Designing a minibinder against Ribonuclease D

The target is Ribonuclease D from Acinetobacter.

Target sequence: MHLLYQDIGNYRHSRRQLMQLQQLAVWREQMVKALNTPRSFILKNSSMIDLVEKNPKNAFQLSGVKDIRQNVVREHGKTILDLVKFLPEQADWPLRMARPIRHSSKDVGEKIDHLIQNVVNETSIPKEVLMRKKWMNALHQHVVFHNDEQDLPDYLLGWRYDLLTQPLIQLLRRDESYLSTQMKVMD

Starting binder sequence: SEEEIMQDAERIFDDFLNDKLDSYWGYDEDELYIALEYLYEDGKSREEIAQILADEIYNYLQSQ

A model of the two together, with the target as the first chain:
Amino acid sequence: MHLLYQDIGNYRHSRRQLMQLQQLAVWREQMVKALNTPRSFILKNSSMIDLVEKNPKNAFQLSGVKDIRQNVVREHGKTILDLVKFLPEQADWPLRMARPIRHSSKDVGEKIDHLIQNVVNETSIPKEVLMRKKWMNALHQHVVFHNDEQDLPDYLLGWRYDLLTQPLIQLLRRDESYLSTQMKVMD
Amino acid sequence: SEEEIMQDAERIFDDFLNDKLDSYWGYDEDELYIALEYLYEDGKSREEIAQILADEIYNYLQSQ
């Protein structure tokens, strides 16, 4: 629960904005449970990003956030504005995110491609359904920063876990030194 | 119209089931796919999911 912002934010976001994304993301997860509704139908990631970038101060400004549902503004606007306004001490804010890398090392990258293609062949599930660039970056972050597996996005912990996530993590651990040199936090 | 929105919702769920989903209505394809996986794994019927999608399309169109 304490790394939810990593699935939403990017290397350009300030520590303040990442703290805001984290608090909004925690609230969104609470709404998922309360409403039994997919998280993106409560508040899209692009809307959450626009929200922290605009830093709205009132309901009128909040209603102008890209693609935000007006019933969310009406029913939850005060909560959202408070989550953006009232932050913990700056020492507790997330560190800035590293830039995503494009590729593993050549050797490991070839083994990853082979592993994914074998899963495609065995299951007939298209590659684009099994793995996406953003999800591979989440696995890179997991390996480089030694994050707990429970902090991986939940869509990597479900039906993909035994087929794909776990064996990919094992391969990526062979690449840890390379990935560490590529995943630098912005100054 | 409501009929056109429902037809679009049904088409999109069929695209999800056929692994052809693309970007729609301000969602990137990752977000929408994950949302549909959530609903499908929760055990919702095709009709229930189509209605939920129709509501999302309607809400998006109203926000434009």

All structures and effects described here come from comparing computational predictions, and none has been measured.

1. The starting binder is the current lead, and the first trial applies D19W/Y27W/E37D. Binder loop residue D19 rests against target P126 and V129, and loop residue Y27 against target S40, F41 and K44. On helix 2, E37 forms a salt bridge with target R160. In the prediction, the combination appears to impair binding severely, and it is dropped. No reliable bound structure emerges. Bulky tryptophans may crowd the interface, or the shorter aspartate may fall short of R160, but these effects cannot be separated.

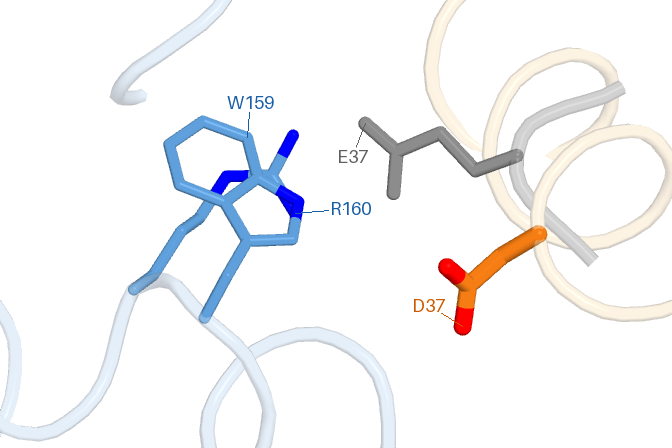
E37D near target W159 and R160, overlaid on the earlier pose, with the old side chain gray, the new one orange and target residues blue. Each close-up shows one of several predicted models, with close polar atoms joined by dashes; the discussion ignores those that don't recur across predictions.

2. Q64N shortens the binder's C-terminal residue, which hydrogen bonds to target D67. In this binder, the substitution sharply reduces predicted binding, so Q64 stays. The variant cannot be placed on the target with confidence. Asparagine keeps the amide but has one less methylene, so reach may matter, although one terminal hydrogen bond hardly explains so large an effect.

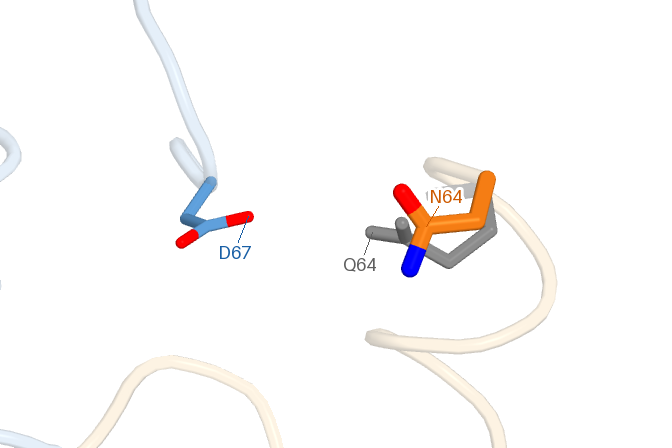
Q64N beside target D67.

3. L39W enlarges a helix 2 residue that lies against target P38. Probably, it leaves the modelled binder holding the target far less tightly, and it is set aside. The new contacts are uncertain. Both side chains are hydrophobic, so the likely problem is shape, with a rigid indole needing more room than leucine.

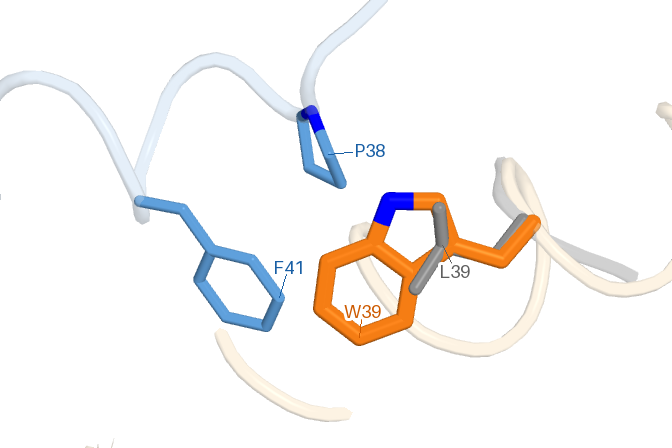
L39W with target P38 and F41, overlaid on the earlier pose.

4. E31Q/D42Q/I52K spans two helices. On helix 2, E31 contacts target S40 and N45 and hydrogen bonds to the N45 backbone, while D42 hydrogen bonds to target N36. On helix 3, I52 leans on target F41. According to the structural model, the set greatly decreases binding, and it is not kept. No dependable complex is predicted. Putting a charged lysine against a phenyl ring is a plausible cost, as is neutralizing E31, but neither is tested alone.

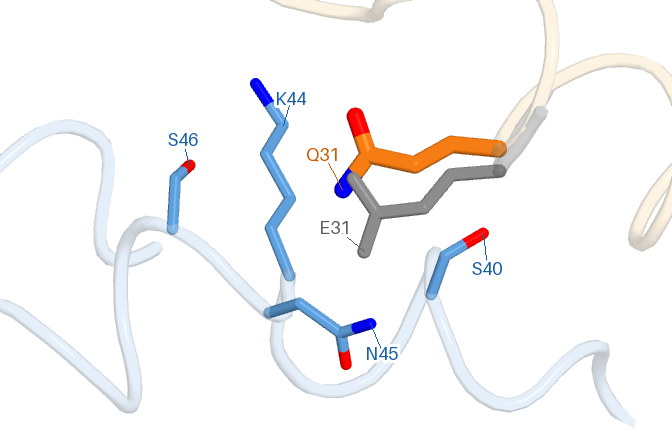
E31Q among target S40, K44, N45 and S46, overlaid on the earlier pose.

5. D30W replaces a helix 2 aspartate that sits against target R132 and forms a salt bridge with it. Applied to this binder, it is predicted to be highly detrimental to binding, and D30 is retained. The binder's position becomes uncertain. Tryptophan can stack with arginine, but here that presumably cannot make up for losing the charge pair.

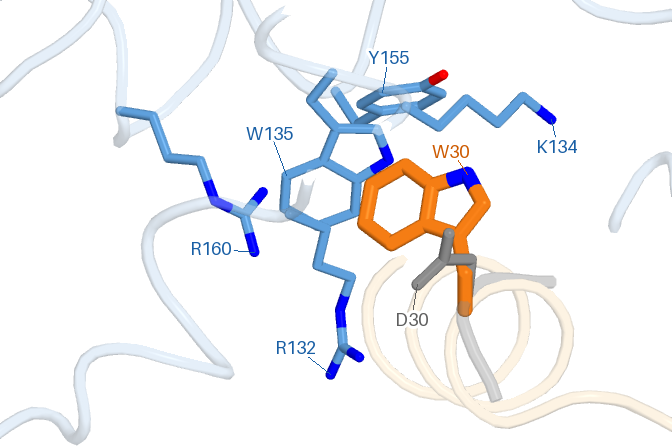
D30W near target R132, K134, W135, Y155 and R160, overlaid on the earlier pose.

6. L32F/I34Y/E41M alters helix 2, where L32 touches target F41, I34 nestles against target W135 and Y155, and E41 hydrogen bonds to target W159. The trio appears to weaken computed binding drastically and is discarded. There is no trustworthy structure to inspect. The added rings may be too large beside the target's own aromatics, and methionine is a poor hydrogen bond acceptor, so any of the three could contribute.

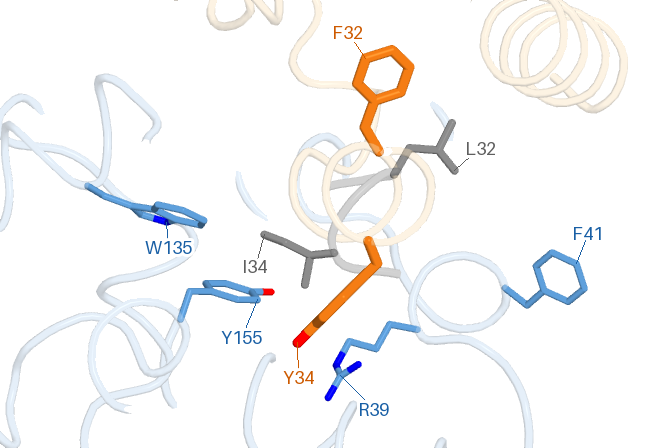
I34Y and L32F with target R39, F41, W135 and Y155.

7. D19G removes the loop side chain that rests against target P126 and V129. In this binder, the substitution boosts predicted binding, and the variant becomes the current lead. G19 only grazes target P126, E128 and V129, while the backbone of binder G26 gains a hydrogen bond to target S46. Glycine may help by taking a carboxylate away from nonpolar residues and the acidic E128, or by letting the loop relax.

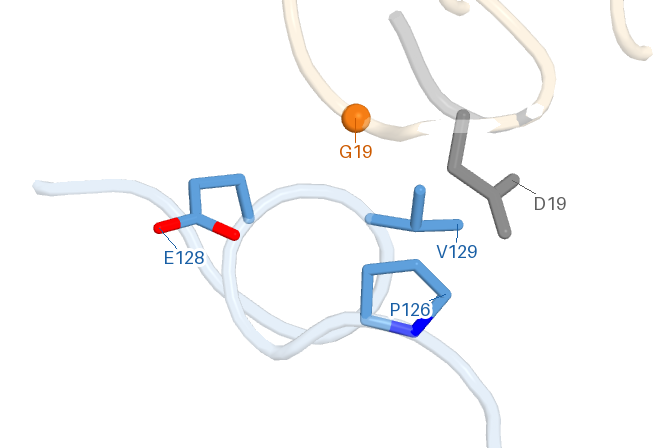
D19G beside target P126, E128 and V129.

8. Y27W/E29W/Y60H changes three parts of the binder. Loop residue Y27 contacts target S40, F41 and K44, and now hydrogen bonds to target R69. E29 on helix 2 forms a salt bridge with target R132, and Y60 on helix 3 just brushes target K44 and D67. The set probably leaves the binder far more loosely bound, as modelled, and is dropped. Its contacts cannot be assigned reliably. Losing the tyrosine hydroxyl at 27 or the charge at 29 is a reasonable suspect.

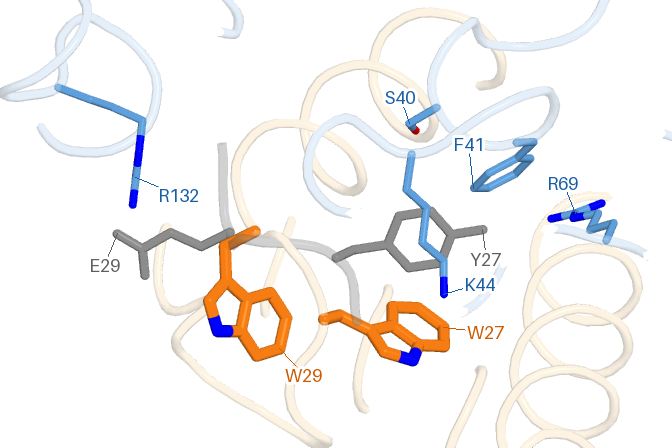
Y27W and E29W with target S40, F41, K44, R69 and R132, overlaid on the earlier pose.

9. G26D adds an acid at a loop position whose backbone hydrogen bonds to target S46. According to the structural model, it increases binding, and it joins D19G in the current lead. D26 forms salt bridges with target K44 and R69 and a backbone hydrogen bond to K44. Its neighbours adjust: binder W25 loses its backbone bond to K44, and binder E31 trades its S40 packing and N45 backbone bond for a salt bridge with K44. Binder Y27 and E37 gain hydrogen bonds to target S40 and W159, respectively. The new attractions likely outweigh both the losses and repulsion from nearby target D67.

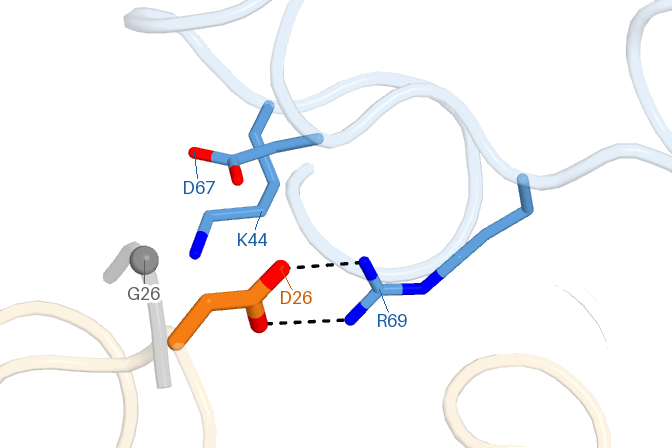
G26D among target K44, D67 and R69.

10. E31N shortens and neutralizes the helix 2 residue now paired with target K44. Applied to this binder, it is predicted to be very harmful to binding, so E31 stays. The binder docks differently, with N31 only skimming target E128. This suggests that the charge or reach of glutamate helps set the binder's orientation.

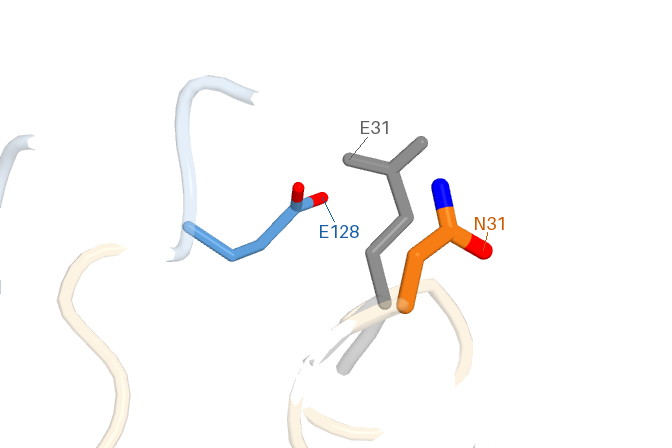
E31N near target E128, with the earlier binder overlaid on the variant's pose.

11. D26G/Y40V/D42Q removes the loop aspartate that pairs with target K44 and R69. On helix 2, it changes Y40, which has no persistent target contact, and D42, which hydrogen bonds to target N36. The combination appears to improve predicted binding and becomes the current lead, still carrying D19G. Q42 bonds to the backbone of target N36, binder Y38 loses its hydrogen bond to that residue, and V40 stays off the interface. Binder W25, G26 and E31 recover their earlier contacts. Since the variant differs from the trial 7 design only by Y40V/D42Q, that pair seems helpful, though neither member is isolated. D42Q was also present in trial 4, which points suspicion there toward its companions.

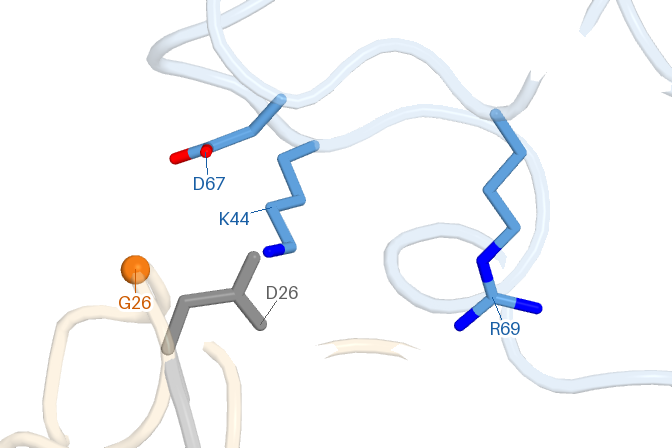
D26G among target K44, D67 and R69.

12. A35I enlarges a helix 2 alanine tucked against target P38 and F41. In this binder, it cuts predicted binding steeply and is not adopted. The model finds no convincing placement. Alanine probably lets the helix approach closely, whereas a branched side chain would hold the surfaces apart.

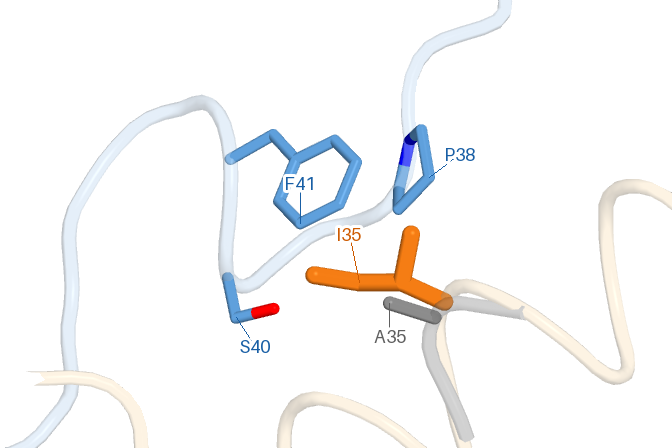
A35I with target P38, S40 and F41, overlaid on the earlier pose.

13. L17R/Y33F/Q42S changes L17 on helix 1, in marginal contact with target P126. On helix 2, Y33 lies against target V129 and R132, and Q42 bonds to the backbone of target N36. Probably, the set leaves the modelled binder attached less tightly, and the current lead stands. R17 remains peripheral, F33 meets target V129 and W135, and S42 makes no lasting contact. Binder L32 gains packing with target F41, but binder E29 loses its packing with R132, and binder E37 loses its contacts with target W159. Serine may be too short to reach N36, though the cost could be shared.

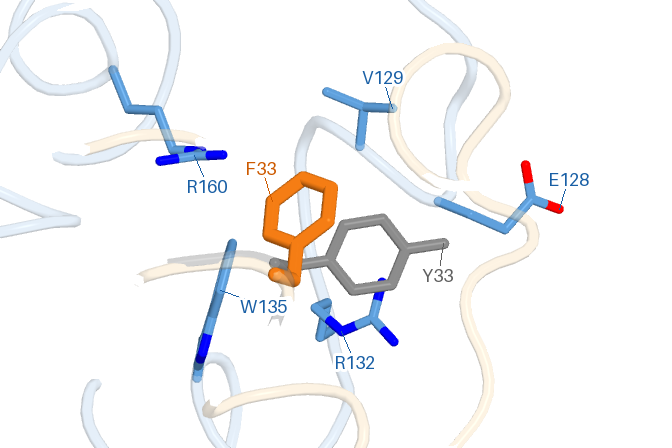
Y33F with target E128, V129, R132, W135 and R160.

14. E29W/Y33R/Y38N runs along helix 2. E29 pairs with target R132, Y33 contacts target V129 and R132, and Y38 covers target V32, N36, T37 and P38. According to the structural model, binding falls greatly, and the set is discarded. The bound arrangement is unresolved. Removing an acid and adding an arginine beside R132 could turn attraction into repulsion, while asparagine would cover much less surface than tyrosine.

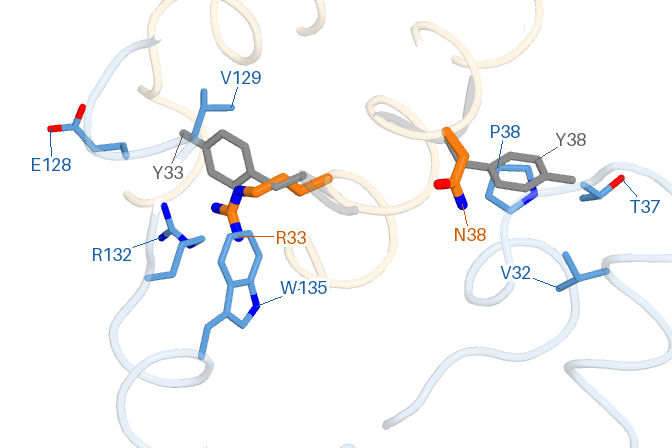
Y38N and Y33R near target V32, T37, P38, V129 and R132, overlaid on the earlier pose.

15. Y27K/A35F/E41I replaces the loop tyrosine that meets target S40, F41, K44 and R69. On helix 2, it changes A35, against target P38 and F41, and E41, bonded to target W159. Applied to this binder, the set is predicted to be strongly detrimental and is not kept. No credible complex results. Lysine beside two basic residues, crowding at position 35 as suspected in trial 12, and a lost hydrogen bond are all possible causes.

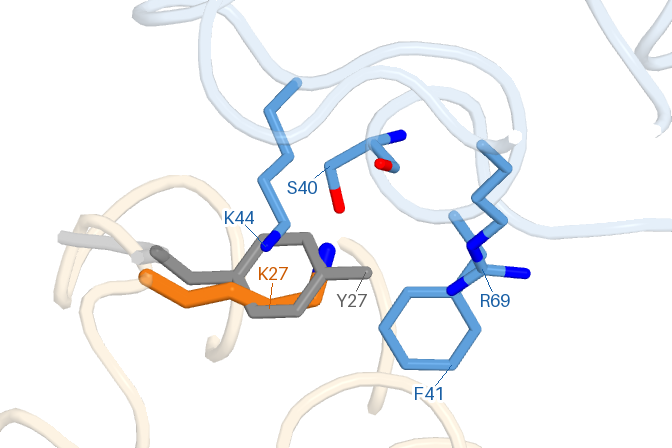
Y27K with target S40, F41, K44 and R69, overlaid on the earlier pose.

16. D30Q puts a neutral amide in place of the helix 2 acid paired with target R132. It appears to impair predicted binding severely, so D30 remains. Q30 still touches R132, but the salt bridge is gone. Binder E29 loses its own bridge to R132, and binder Q42 loses its bond to target N36. Together with D30W, this suggests that contact alone is insufficient here and that the negative charge matters.

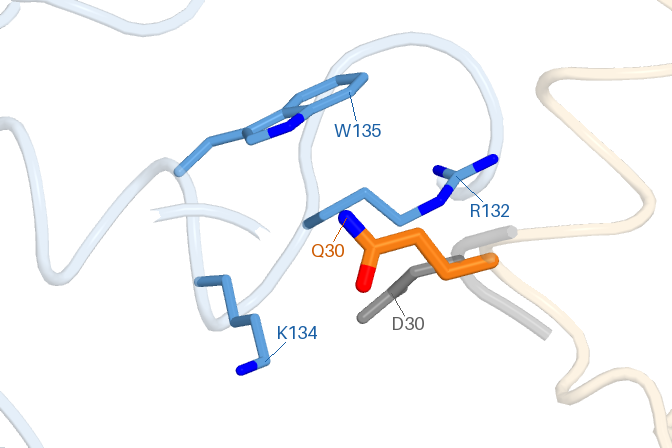
D30Q beside target R132, K134 and W135.

17. E56N changes a helix 3 glutamate that lies against target F41 and forms a salt bridge with target R69. In this binder, it greatly reduces expected binding and is dropped. The new contacts cannot be read with confidence. Being shorter and uncharged, asparagine likely compromises both the packing and the ion pair.

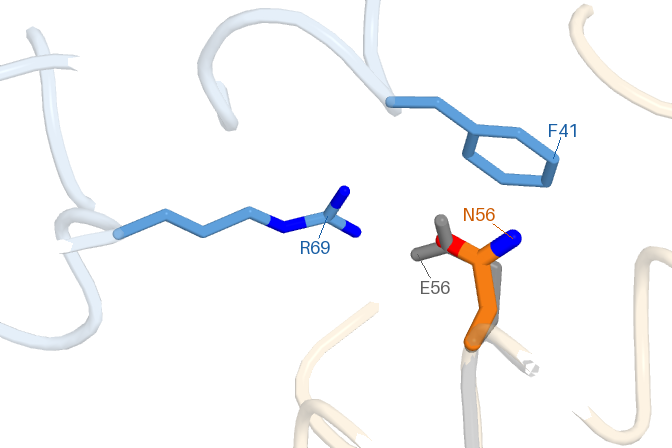
E56N with target F41 and R69, overlaid on the earlier pose.

The best design overall is that of trial 11, which differs from the start by D19G/Y40V/D42Q and is predicted to bind far better.

Final sequence: SEEEIMQDAERIFDDFLNGKLDSYWGYDEDELYIALEYLVEQGKSREEIAQILADEIYNYLQSQ

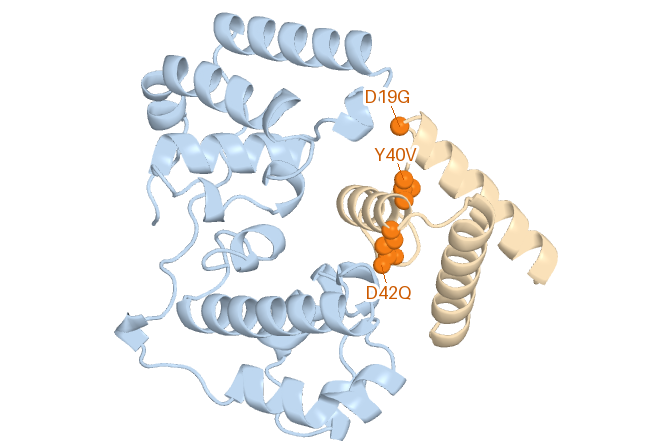
The final complex, with the target pale blue, the binder pale orange and side chains that differ from the start as orange spheres.

The predictions favor a binder that presents helix 2 to this target and meets its basic residues with acids. Single substitutions support aspartate at binder position 30 for target R132, glutamate at 56 for target R69 and F41, and glutamate at 31 near target S40, K44 and N45. Binder E29, E37 and E41 add polar contacts with target R132, R160 and W159, although they were varied only in combinations.

Nonpolar contacts appear to depend on fit, with a small alanine at binder position 35 against target P38 and F41, and leucine at 39 beside P38. Binder Y27, Y33, I34, Y38 and I52 supply further aromatic and aliphatic packing, with less certain individual weight. Glycine is preferred to aspartate at 19, position 26 accommodates either, and V40 with Q42 is favored as a pair. The predictions argue against adding bulk at binder positions 35 and 39, replacing the acids at 30, 31 and 56 with neutral residues, or shortening Q64.